# Reshaping a minibinder against CdiI

Our target was CdiI from Pseudomonas.

Target sequence: MMAAFSLSWVFGVGAQAKGGRNRFPSWDDVLSCLELIREGKGSVTLELASKTAVGPQSLQVQSEGGKYVVSLGEDDGVDYIVRSYRNLKLQGIPFEVLGDVWDGVLICDDFSILKNIFEEFFLTGDVSKELLN

Starting binder sequence: QENLKELKEKAEIIESEMEEYIEELLEALEEEEEEEEEEETEAALISLEEFKKDIKELIKDILFSANKRVIKFEFNKLLEIKYALYLELIQ

Co-folded model of the target and the binder:
């Protein structure tokens, strides 16, 4: 599926933060953003350029220190909801990512998994519910 | 950690700051249009209108939601748009 997307990002926090956006990104554009936040602080959002009435709309990662909070915003026909990565191995362990404290169940610590999630969304417009639920 | 009310209030402050900045850029572009190439000015005007539209949609989504995860998700998008508006081109 060749959906049209918009890519936006922020690297860093506070006064030193730098951000941008790129309409109609290539996969290489997306991957480049992910590599820039791989070890550092920042966020990357990949979203459909045109809203749909129902279905996945926007995929976001918040990153700090190799820990990733991965969220997919979706209109389920009733409400706008957020599907999240689930990591039972880290459950109950707190992680600080971008100023918030997250239960480790919401933390992805594997960059390859992060890349696969973004690639699946880029190619298909969704992500498997086994990865994001 | 911030509660929902605080996030919504911060979002409104950020919206006001960005709208003010956009107005300053629009005024600057009107002055440049008198002296500069029309095509570059038109592209900038279109971009600023897209920012205004995106900001309004994000603020609406933030203010009308009762779900903390949704509000945080949209708030982070608002921050990305803020930094994109204030500049940084990445090659």
């Amino acid at each position: 599926m060749m959906a049209a997307f918009s890519l936006s990002w922020v690297f860093g926090v506070g006064a030193q933060a730098k951000g941008g956006r790129n309409r109609f990104p290539s996969w290489d554009d997306v991957l480049s953003c992910l590599e820039l936040i791989r070890e550092g602080k920042g966020s990357v959002t990949l979203e459909l350029a045109s809203k749909t009435a129902v279905g996945p709309q926007s995929l976001q990662v918040q990153s700090e220190g190799g820990k990733y909070v991965v969220s997919l915003g979706e209109d389920d026909g009733v409400d706008y909801i957020v599907r999240s990565y689930r990591n039972l191995k880290l459950q109950g362990i707190p992680f600080e990512v971008l100023g918030d404290v997250w239960d480790g169940v919401l933390i992805c610590d594997d960059f390859s998994i992060l890349k696969n999630i973004f690639e699946e969304f880029f190619l298909t417009g969704d992500v498997s519910k086994e990865l994001l639920n | 950690q911030e509660n929902l009310k605080e996030l919504k209030e911060k979002a409104e402050i950020i919206e006001s700051e960005m709208e003010e900045y956009i107005e300053e850029l629009l005024e600057a572009l009107e002055e440049e249009e008198e002296e500069e190439e029309e095509e570059e000015t038109e592209a900038a005007l279109i971009s600023l209108e897209e920012f205004k539209k995106d900001i309004k949609e994000l603020i609406k989504d933030i203010l009308f939601s009762a779900n903390k995860r949704v509000i945080k998700f949209e708030f982070n998008k608002l921050l990305e748009i803020k930094y994109a508006l204030y500049l940084e081109l990445i090659q």

Structures and outcomes alike were computed rather than measured, with each effect drawn from a comparison of predicted interfaces.

## Round 1: Ile81 to Pro

We began on the binder's third helix, with Ile81 to Pro. The isoleucine had only grazed the target's Arg21.

Predicted affinity fell sharply, and the starting design remained the current lead. The variant could not be placed reliably on the target. Proline lacks the backbone hydrogen that a helix relies on, so it probably distorted this one.

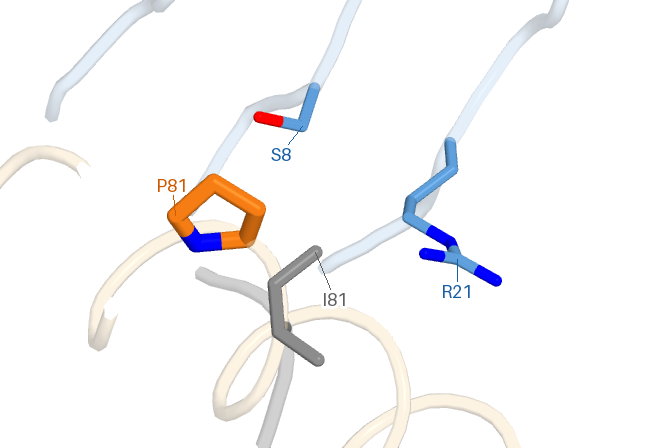
Ile81 to Pro, with the old side chain in gray, the new one in orange, and the target's Ser8 and Arg21 in blue. Here and below, any dashes link polar atoms that lie close in one sampled model; a bond that most other predictions lack is treated as absent in the text.

## Round 2: Asn76 to Val, Tyr83 to Val, Glu88 to Asp

Next came three replacements on that helix. Asn76 had hydrogen-bonded to the target's Ser43 and rested against its Gln60 and Gln62. Tyr83 had lain on the target's Val10 and Ala17, while Glu88 had no lasting contact.

Predicted binding was greatly reduced, and the set was dropped. No dependable arrangement emerged, so this round alone could not tell us which replacement was responsible.

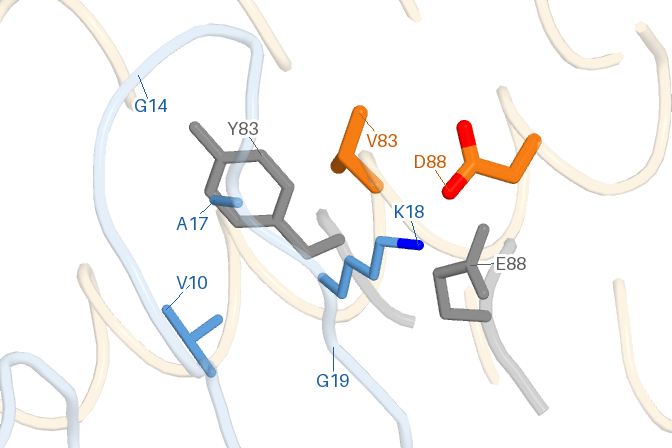
Tyr83 to Val and Glu88 to Asp, laid onto the earlier pose, with target residues Val10, Gly14, Ala17, Lys18 and Gly19.

## Round 3: Phe51 to His

Over on the second helix, Phe51, which had leaned on the target's Arg21, became histidine.

Predicted binding was essentially unchanged, so phenylalanine stayed. Histidine only brushed Arg21, while the binder's Leu87 picked up the target's Lys18. Perhaps close packing here mattered little, or the new contact compensated.

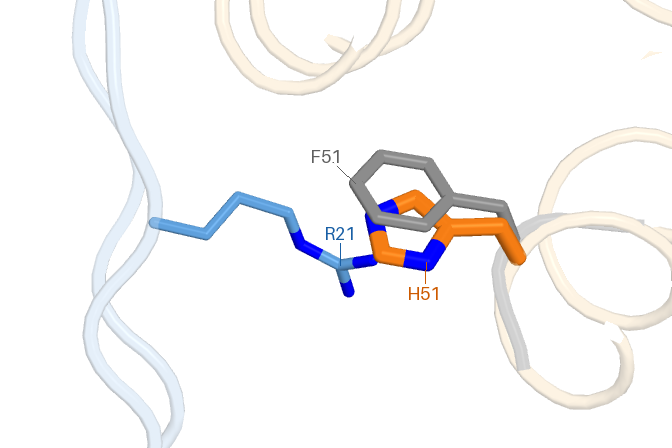
Phe51 to His beside the target's Arg21.

## Round 4: Glu74 to Gln

Back on the third helix, Glu74 became glutamine. It had made only glancing contact with the target's Tyr80.

Predicted affinity rose, and this variant became the current lead. Glutamine touched Tyr80 just as lightly, so the contacts did not explain the gain. Removing a charge from a very acidic binder may have helped.

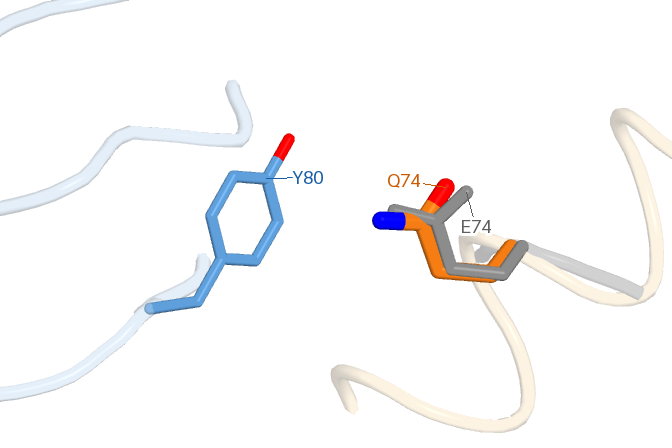
Glu74 to Gln near the target's Tyr80.

## Round 5: Val70 to Phe

Early in the third helix, Val70 had sat against the target's Tyr80 and Ile81. What did a phenylalanine do there?

It reduced predicted binding, and valine was kept. The ring touched Tyr80 but not Ile81. Although binder Asn76 gained a hydrogen bond to target Gln62, binder Phe73 lost its packing against target Gly73 and Tyr80, and binder Glu50 lost its salt bridge to target Arg23. The extra bulk may have crowded Phe73 out of place.

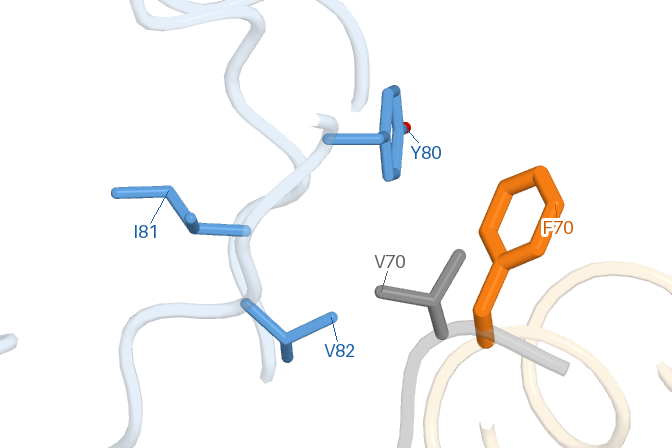
Val70 to Phe with the target's Tyr80, Ile81 and Val82.

## Round 6: Glu80 to Ser

Farther along the helix, Glu80 became serine. The glutamate had hydrogen-bonded to Ser8, Ser43 and Thr45 on the target's strands, and lain against its Ser8, Trp9 and Val10.

Predicted affinity fell, and the current lead stood. Serine kept only the bond to Ser8, probably being too short to span the site. Nearby, binder Asn76 switched its hydrogen bond from target Ser43 to Gln62.

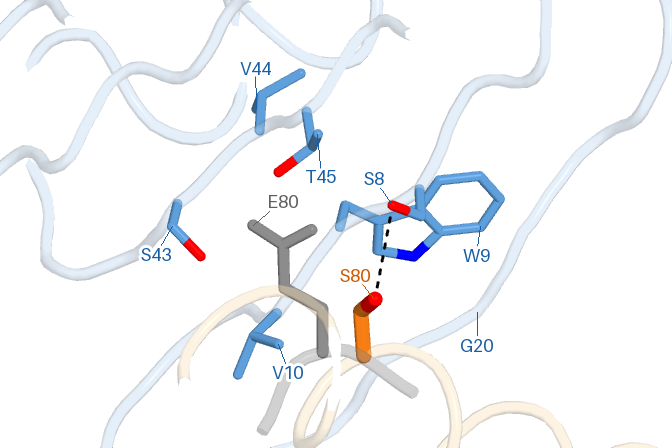
Glu80 to Ser among target residues including Ser8, Trp9, Val10, Ser43 and Thr45.

## Round 7: Asn76 to Val

Here Asn76 to Val returned by itself. Recall that this third-helix asparagine had bonded to the target's Ser43 and touched its Gln60 and Gln62.

Predicted binding improved, and Val76 joined Gln74 in the current lead. Valine gave up the hydrogen bond but stayed against both glutamines. Binder Tyr83 gained contact with target Gly19, while binder Arg69 and Val70 lost target Val82 and Ile81, respectively. A compact, branched side chain may simply have fitted better.

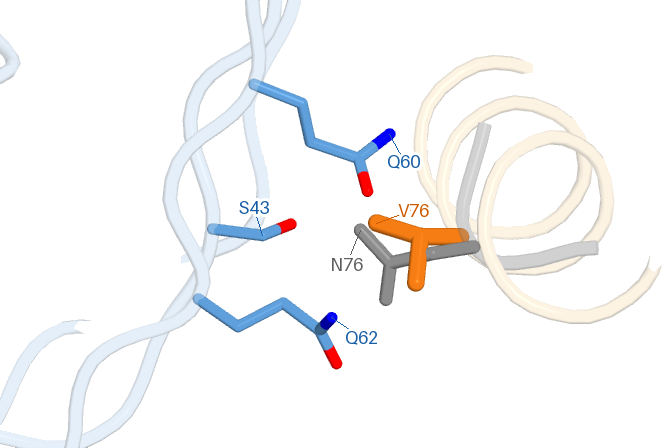
Asn76 to Val with the target's Ser43, Gln60 and Gln62.

## Round 8: Leu29 to Val, Ile55 to Thr, Lys77 to Arg

This round put one replacement in each helix. Leu29 and Ile55 had no regular partner on the target, whereas Lys77 had rested on its Thr45 and formed a salt bridge with its Glu47.

Predicted affinity held level, and none was carried forward. Arginine reproduced the lysine's contacts, and the other two still made no lasting ones. Either positive side chain seemed able to serve Glu47.

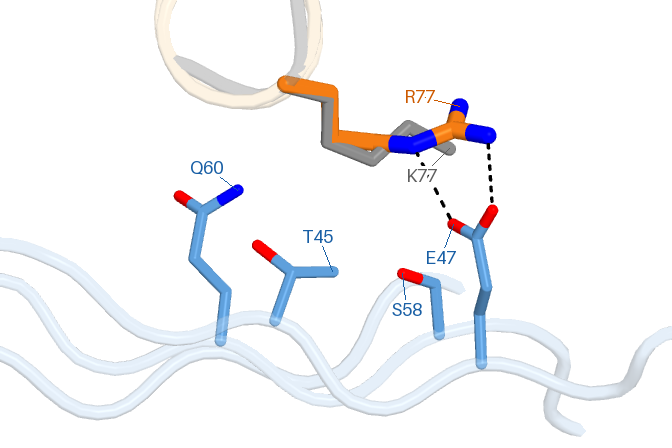
Lys77 to Arg with the target's Thr45, Glu47, Ser58 and Gln60.

## Round 9: Tyr83 to Val

Now Tyr83 to Val came alone. Late in the third helix, the tyrosine had covered the target's Val10, Ala17 and Gly19 and hydrogen-bonded to the backbone of its Gly14.

Predicted affinity fell steeply, so tyrosine stayed. Valine scarcely reached Gly19, the binder shifted, and its Lys72 lost a salt bridge to target Asp100. The long ring and its hydroxyl apparently anchored this end of the helix, which could also help explain round 2.

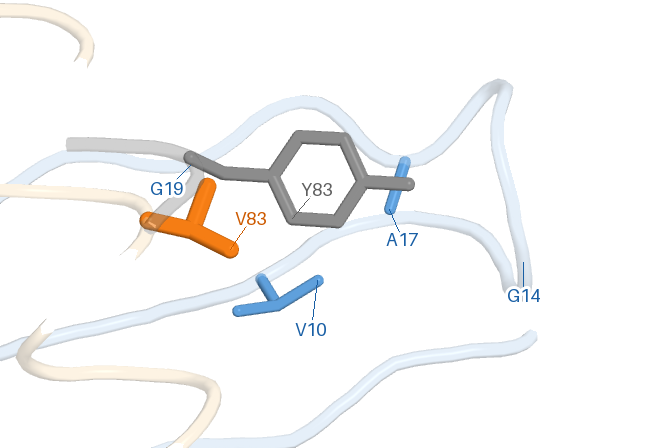
Tyr83 to Val with the target's Val10, Gly14, Ala17 and Gly19.

## Round 10: Phe51 to Tyr

On the second helix, Phe51 to Tyr added a hydroxyl to the ring that had lain against the target's Arg21.

We saw no real change in predicted binding, and the current lead stood. Tyrosine kept the Arg21 contact, while binder Tyr83 lost target Gly19. The hydroxyl appeared to add little.

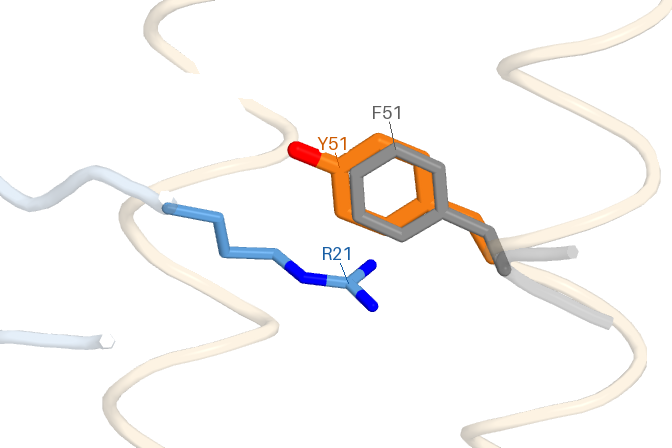
Phe51 to Tyr beside the target's Arg21.

## Round 11: Val76 to Thr

Then Val76, seated against the target's Gln60 and Gln62, became threonine, which is similar in shape but polar.

Predicted affinity stayed about the same, and valine remained. Threonine kept only the Gln60 contact. That suggested that a small, branched shape counted for more here than being strictly hydrophobic.

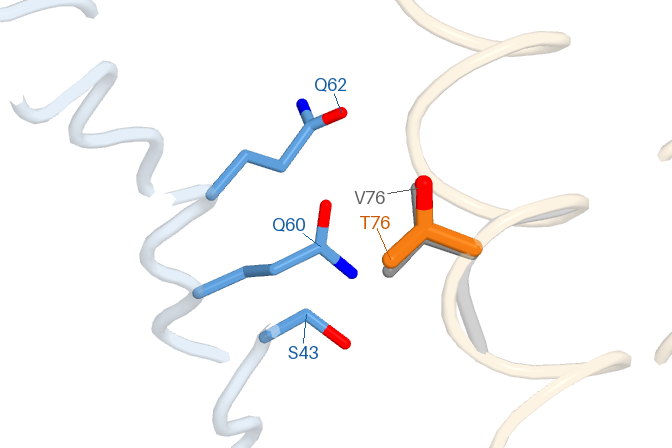
Val76 to Thr with the target's Ser43, Gln60 and Gln62.

## Round 12: Glu80 to Val

We returned to Glu80, this time with valine. The glutamate had still been bonding to the target's Ser8, Ser43 and Thr45 and lying across its Trp9 and Val10.

The result was a large fall in predicted affinity, and glutamate was retained. Valine touched Ser8 and Val10 without any hydrogen bonds, and binder Lys77 came away from target Thr45. A nonpolar side chain probably left the target's hydroxyls without partners.

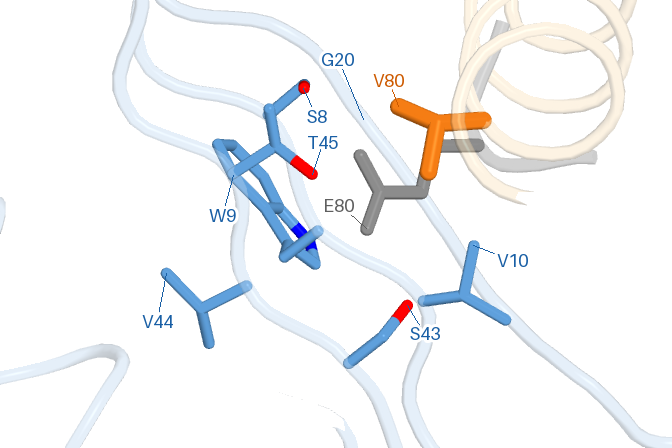
Glu80 to Val among target residues including Ser8, Val10, Ser43 and Thr45.

## Round 13: Glu50 to Asp, Val76 to Phe, Glu80 to Asp

Here two acids were shortened and a valine enlarged. Glu50, on the second helix, had by now only skimmed the target's Arg21 and Arg23. Val76 had met target Gln60 and Gln62, and Glu80 had held its network around target Ser8.

Predicted binding was severely reduced, and all three were discarded. Asp50 formed a salt bridge with Arg23, and Phe76 touched only Gln62. Asp80 kept the hydrogen bonds but lost packing against target Trp9 and Ser43. Bulk at 76 or shorter reach at 80 could have been responsible, but neither was isolated.

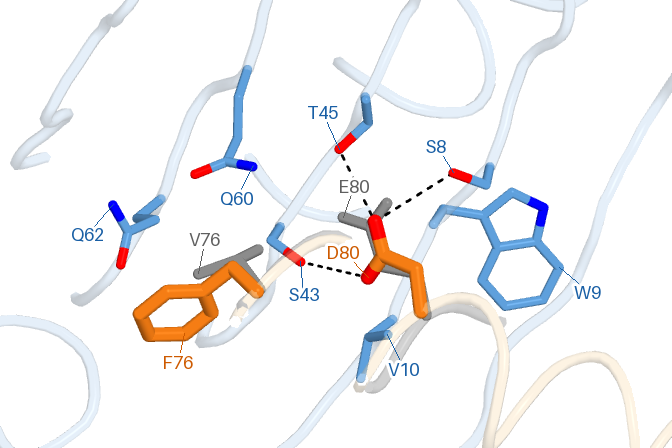
Glu80 to Asp and Val76 to Phe with target residues including Ser8, Trp9, Ser43, Gln60 and Gln62.

## Round 14: Glu80 to Gln

Next, Glu80 to Gln removed the charge from the side chain bonded to the target's Ser8, Ser43 and Thr45.

Predicted binding was effectively unchanged, so glutamate stayed. Glutamine made the same hydrogen bonds and still lay against target Trp9 and Val10. Taken with the earlier replacements, this pointed to length and hydrogen bonding as more important than charge.

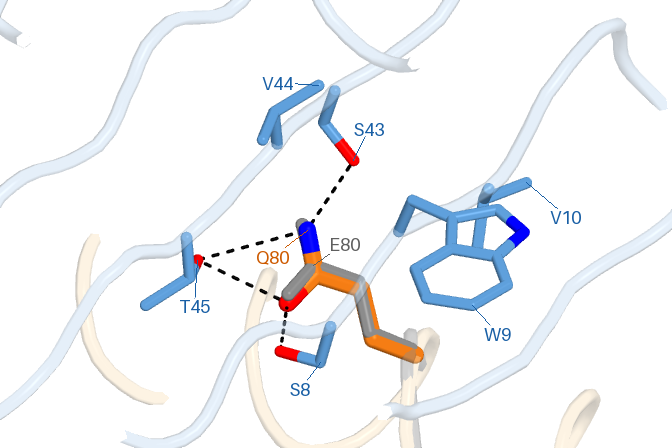
Glu80 to Gln among target residues including Ser8, Trp9, Val10, Ser43 and Thr45.

## Round 15: Leu26 to Glu, Phe51 to Tyr, Lys72 to Pro

Again each helix received a replacement. Leu26 had no persistent target contact, Phe51 had rested on target Arg21, and Lys72 had paired with target Asp100.

Predicted affinity plunged, and the current lead stood. The variant found no reliable position on the target. Since Tyr51 alone had been neutral, suspicion fell on the proline, which removed a positive charge and could bend the helix, though Glu26 might also have disturbed the fold.

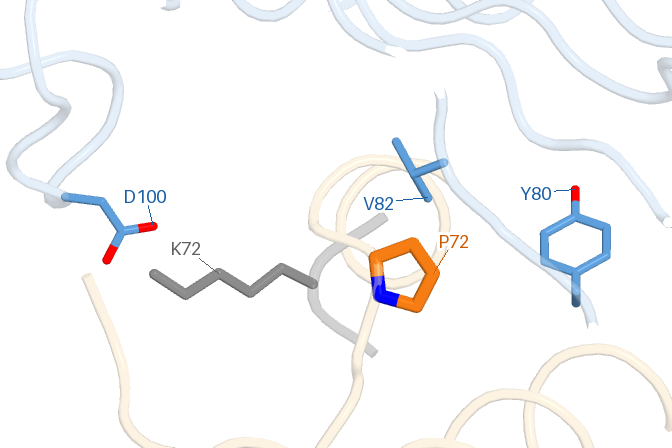
Lys72 to Pro, laid onto the earlier pose, with the target's Tyr80, Val82 and Asp100.

## Round 16: Phe73 to Thr

On the third helix, Phe73 became threonine. It had spread across the target's Ser58, Gln60, Ser71, Leu72, Gly73, Tyr80 and Val82, with a backbone hydrogen bond to Gln60.

This greatly reduced predicted binding, and phenylalanine was kept. The complex could no longer be modelled with confidence. Target Gly73, having no side chain, probably left a hollow that a ring could fill and threonine could not.

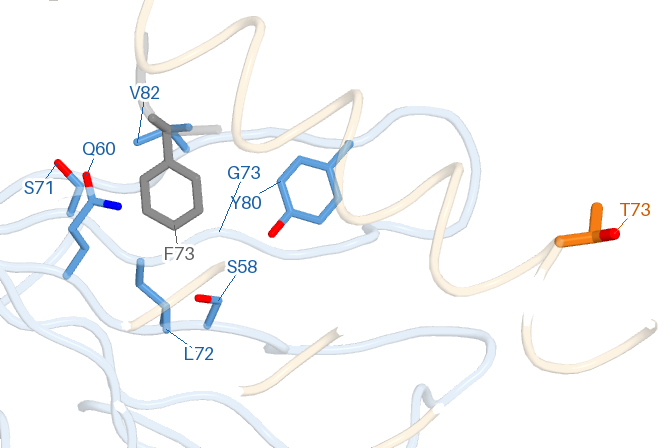
Phe73 to Thr, laid onto the earlier pose, with target residues including Gln60, Ser71, Gly73, Tyr80 and Val82.

## Round 17: Ile46 to Glu, Leu48 to Ile, Phe51 to Tyr

These replacements all lay on the second helix. Ile46 and Leu48 had made no sustained contact with the target, while Phe51 had leaned on its Arg21.

Predicted affinity rose, and all three entered the current lead. Tyr51 stayed on Arg21, and Glu46 and Ile48 found no regular partners. Binder Arg69 regained target Val82, while binder Ala84 lost target Arg21. These contacts offered no clear explanation. Because Tyr51 alone had been neutral, the gain presumably involved one or both of the others, perhaps through the way the helices sat together.

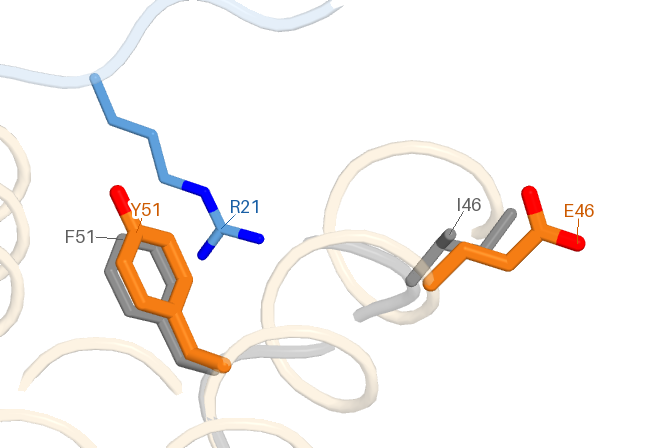
Phe51 to Tyr and Ile46 to Glu, with the target's Arg21.

## What this target wanted from a binder

The best design came from round 17, with predicted binding greatly improved over the start. It carried Ile46 to Glu, Leu48 to Ile, Phe51 to Tyr, Glu74 to Gln and Asn76 to Val.

Final binder sequence: QENLKELKEKAEIIESEMEEYIEELLEALEEEEEEEEEEETEAALESIEEYKKDIKELIKDILFSANKRVIKFQFVKLLEIKYALYLELIQ

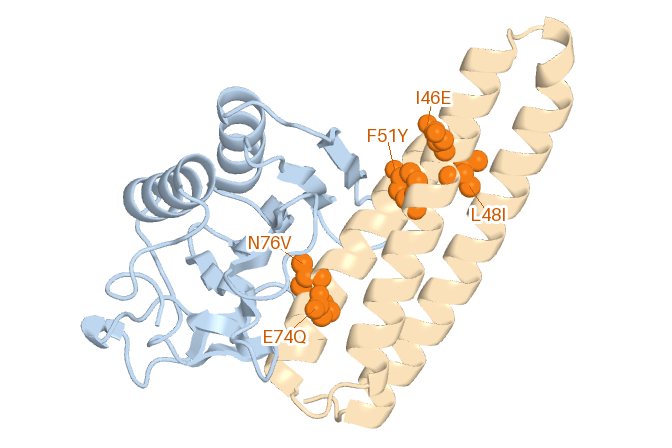
The whole final complex, with the target in pale blue, the binder in pale orange, and side chains that differ from the start as orange spheres.

So what did the predictions favor? Above all, they favored an unbroken third helix carrying three anchors: a broad aromatic ring at 73 against the target's strands, a long hydrogen-bonding glutamate or glutamine at 80 for target Ser8, Ser43 and Thr45, and a tyrosine at 83 reaching the target's loop at Gly14 and Ala17.

Around those anchors, they preferred valine to phenylalanine at 70, glutamine to glutamate at 74, and a small, branched valine or threonine at 76. Position 51 accepted each ring tried. The best design also paired binder Lys72, Lys77, Glu50 and Asp54 with target Asp100, Glu47, Arg23 and Arg21, respectively, and bonded binder Arg69 to target Ser71 and Ser84, although none of those binder residues was replaced alone.

The things to avoid, by these predictions, were proline in the third helix, extra bulk at 70 and possibly 76, a short or nonpolar side chain at 80, and small substitutes for the rings at 73 and 83.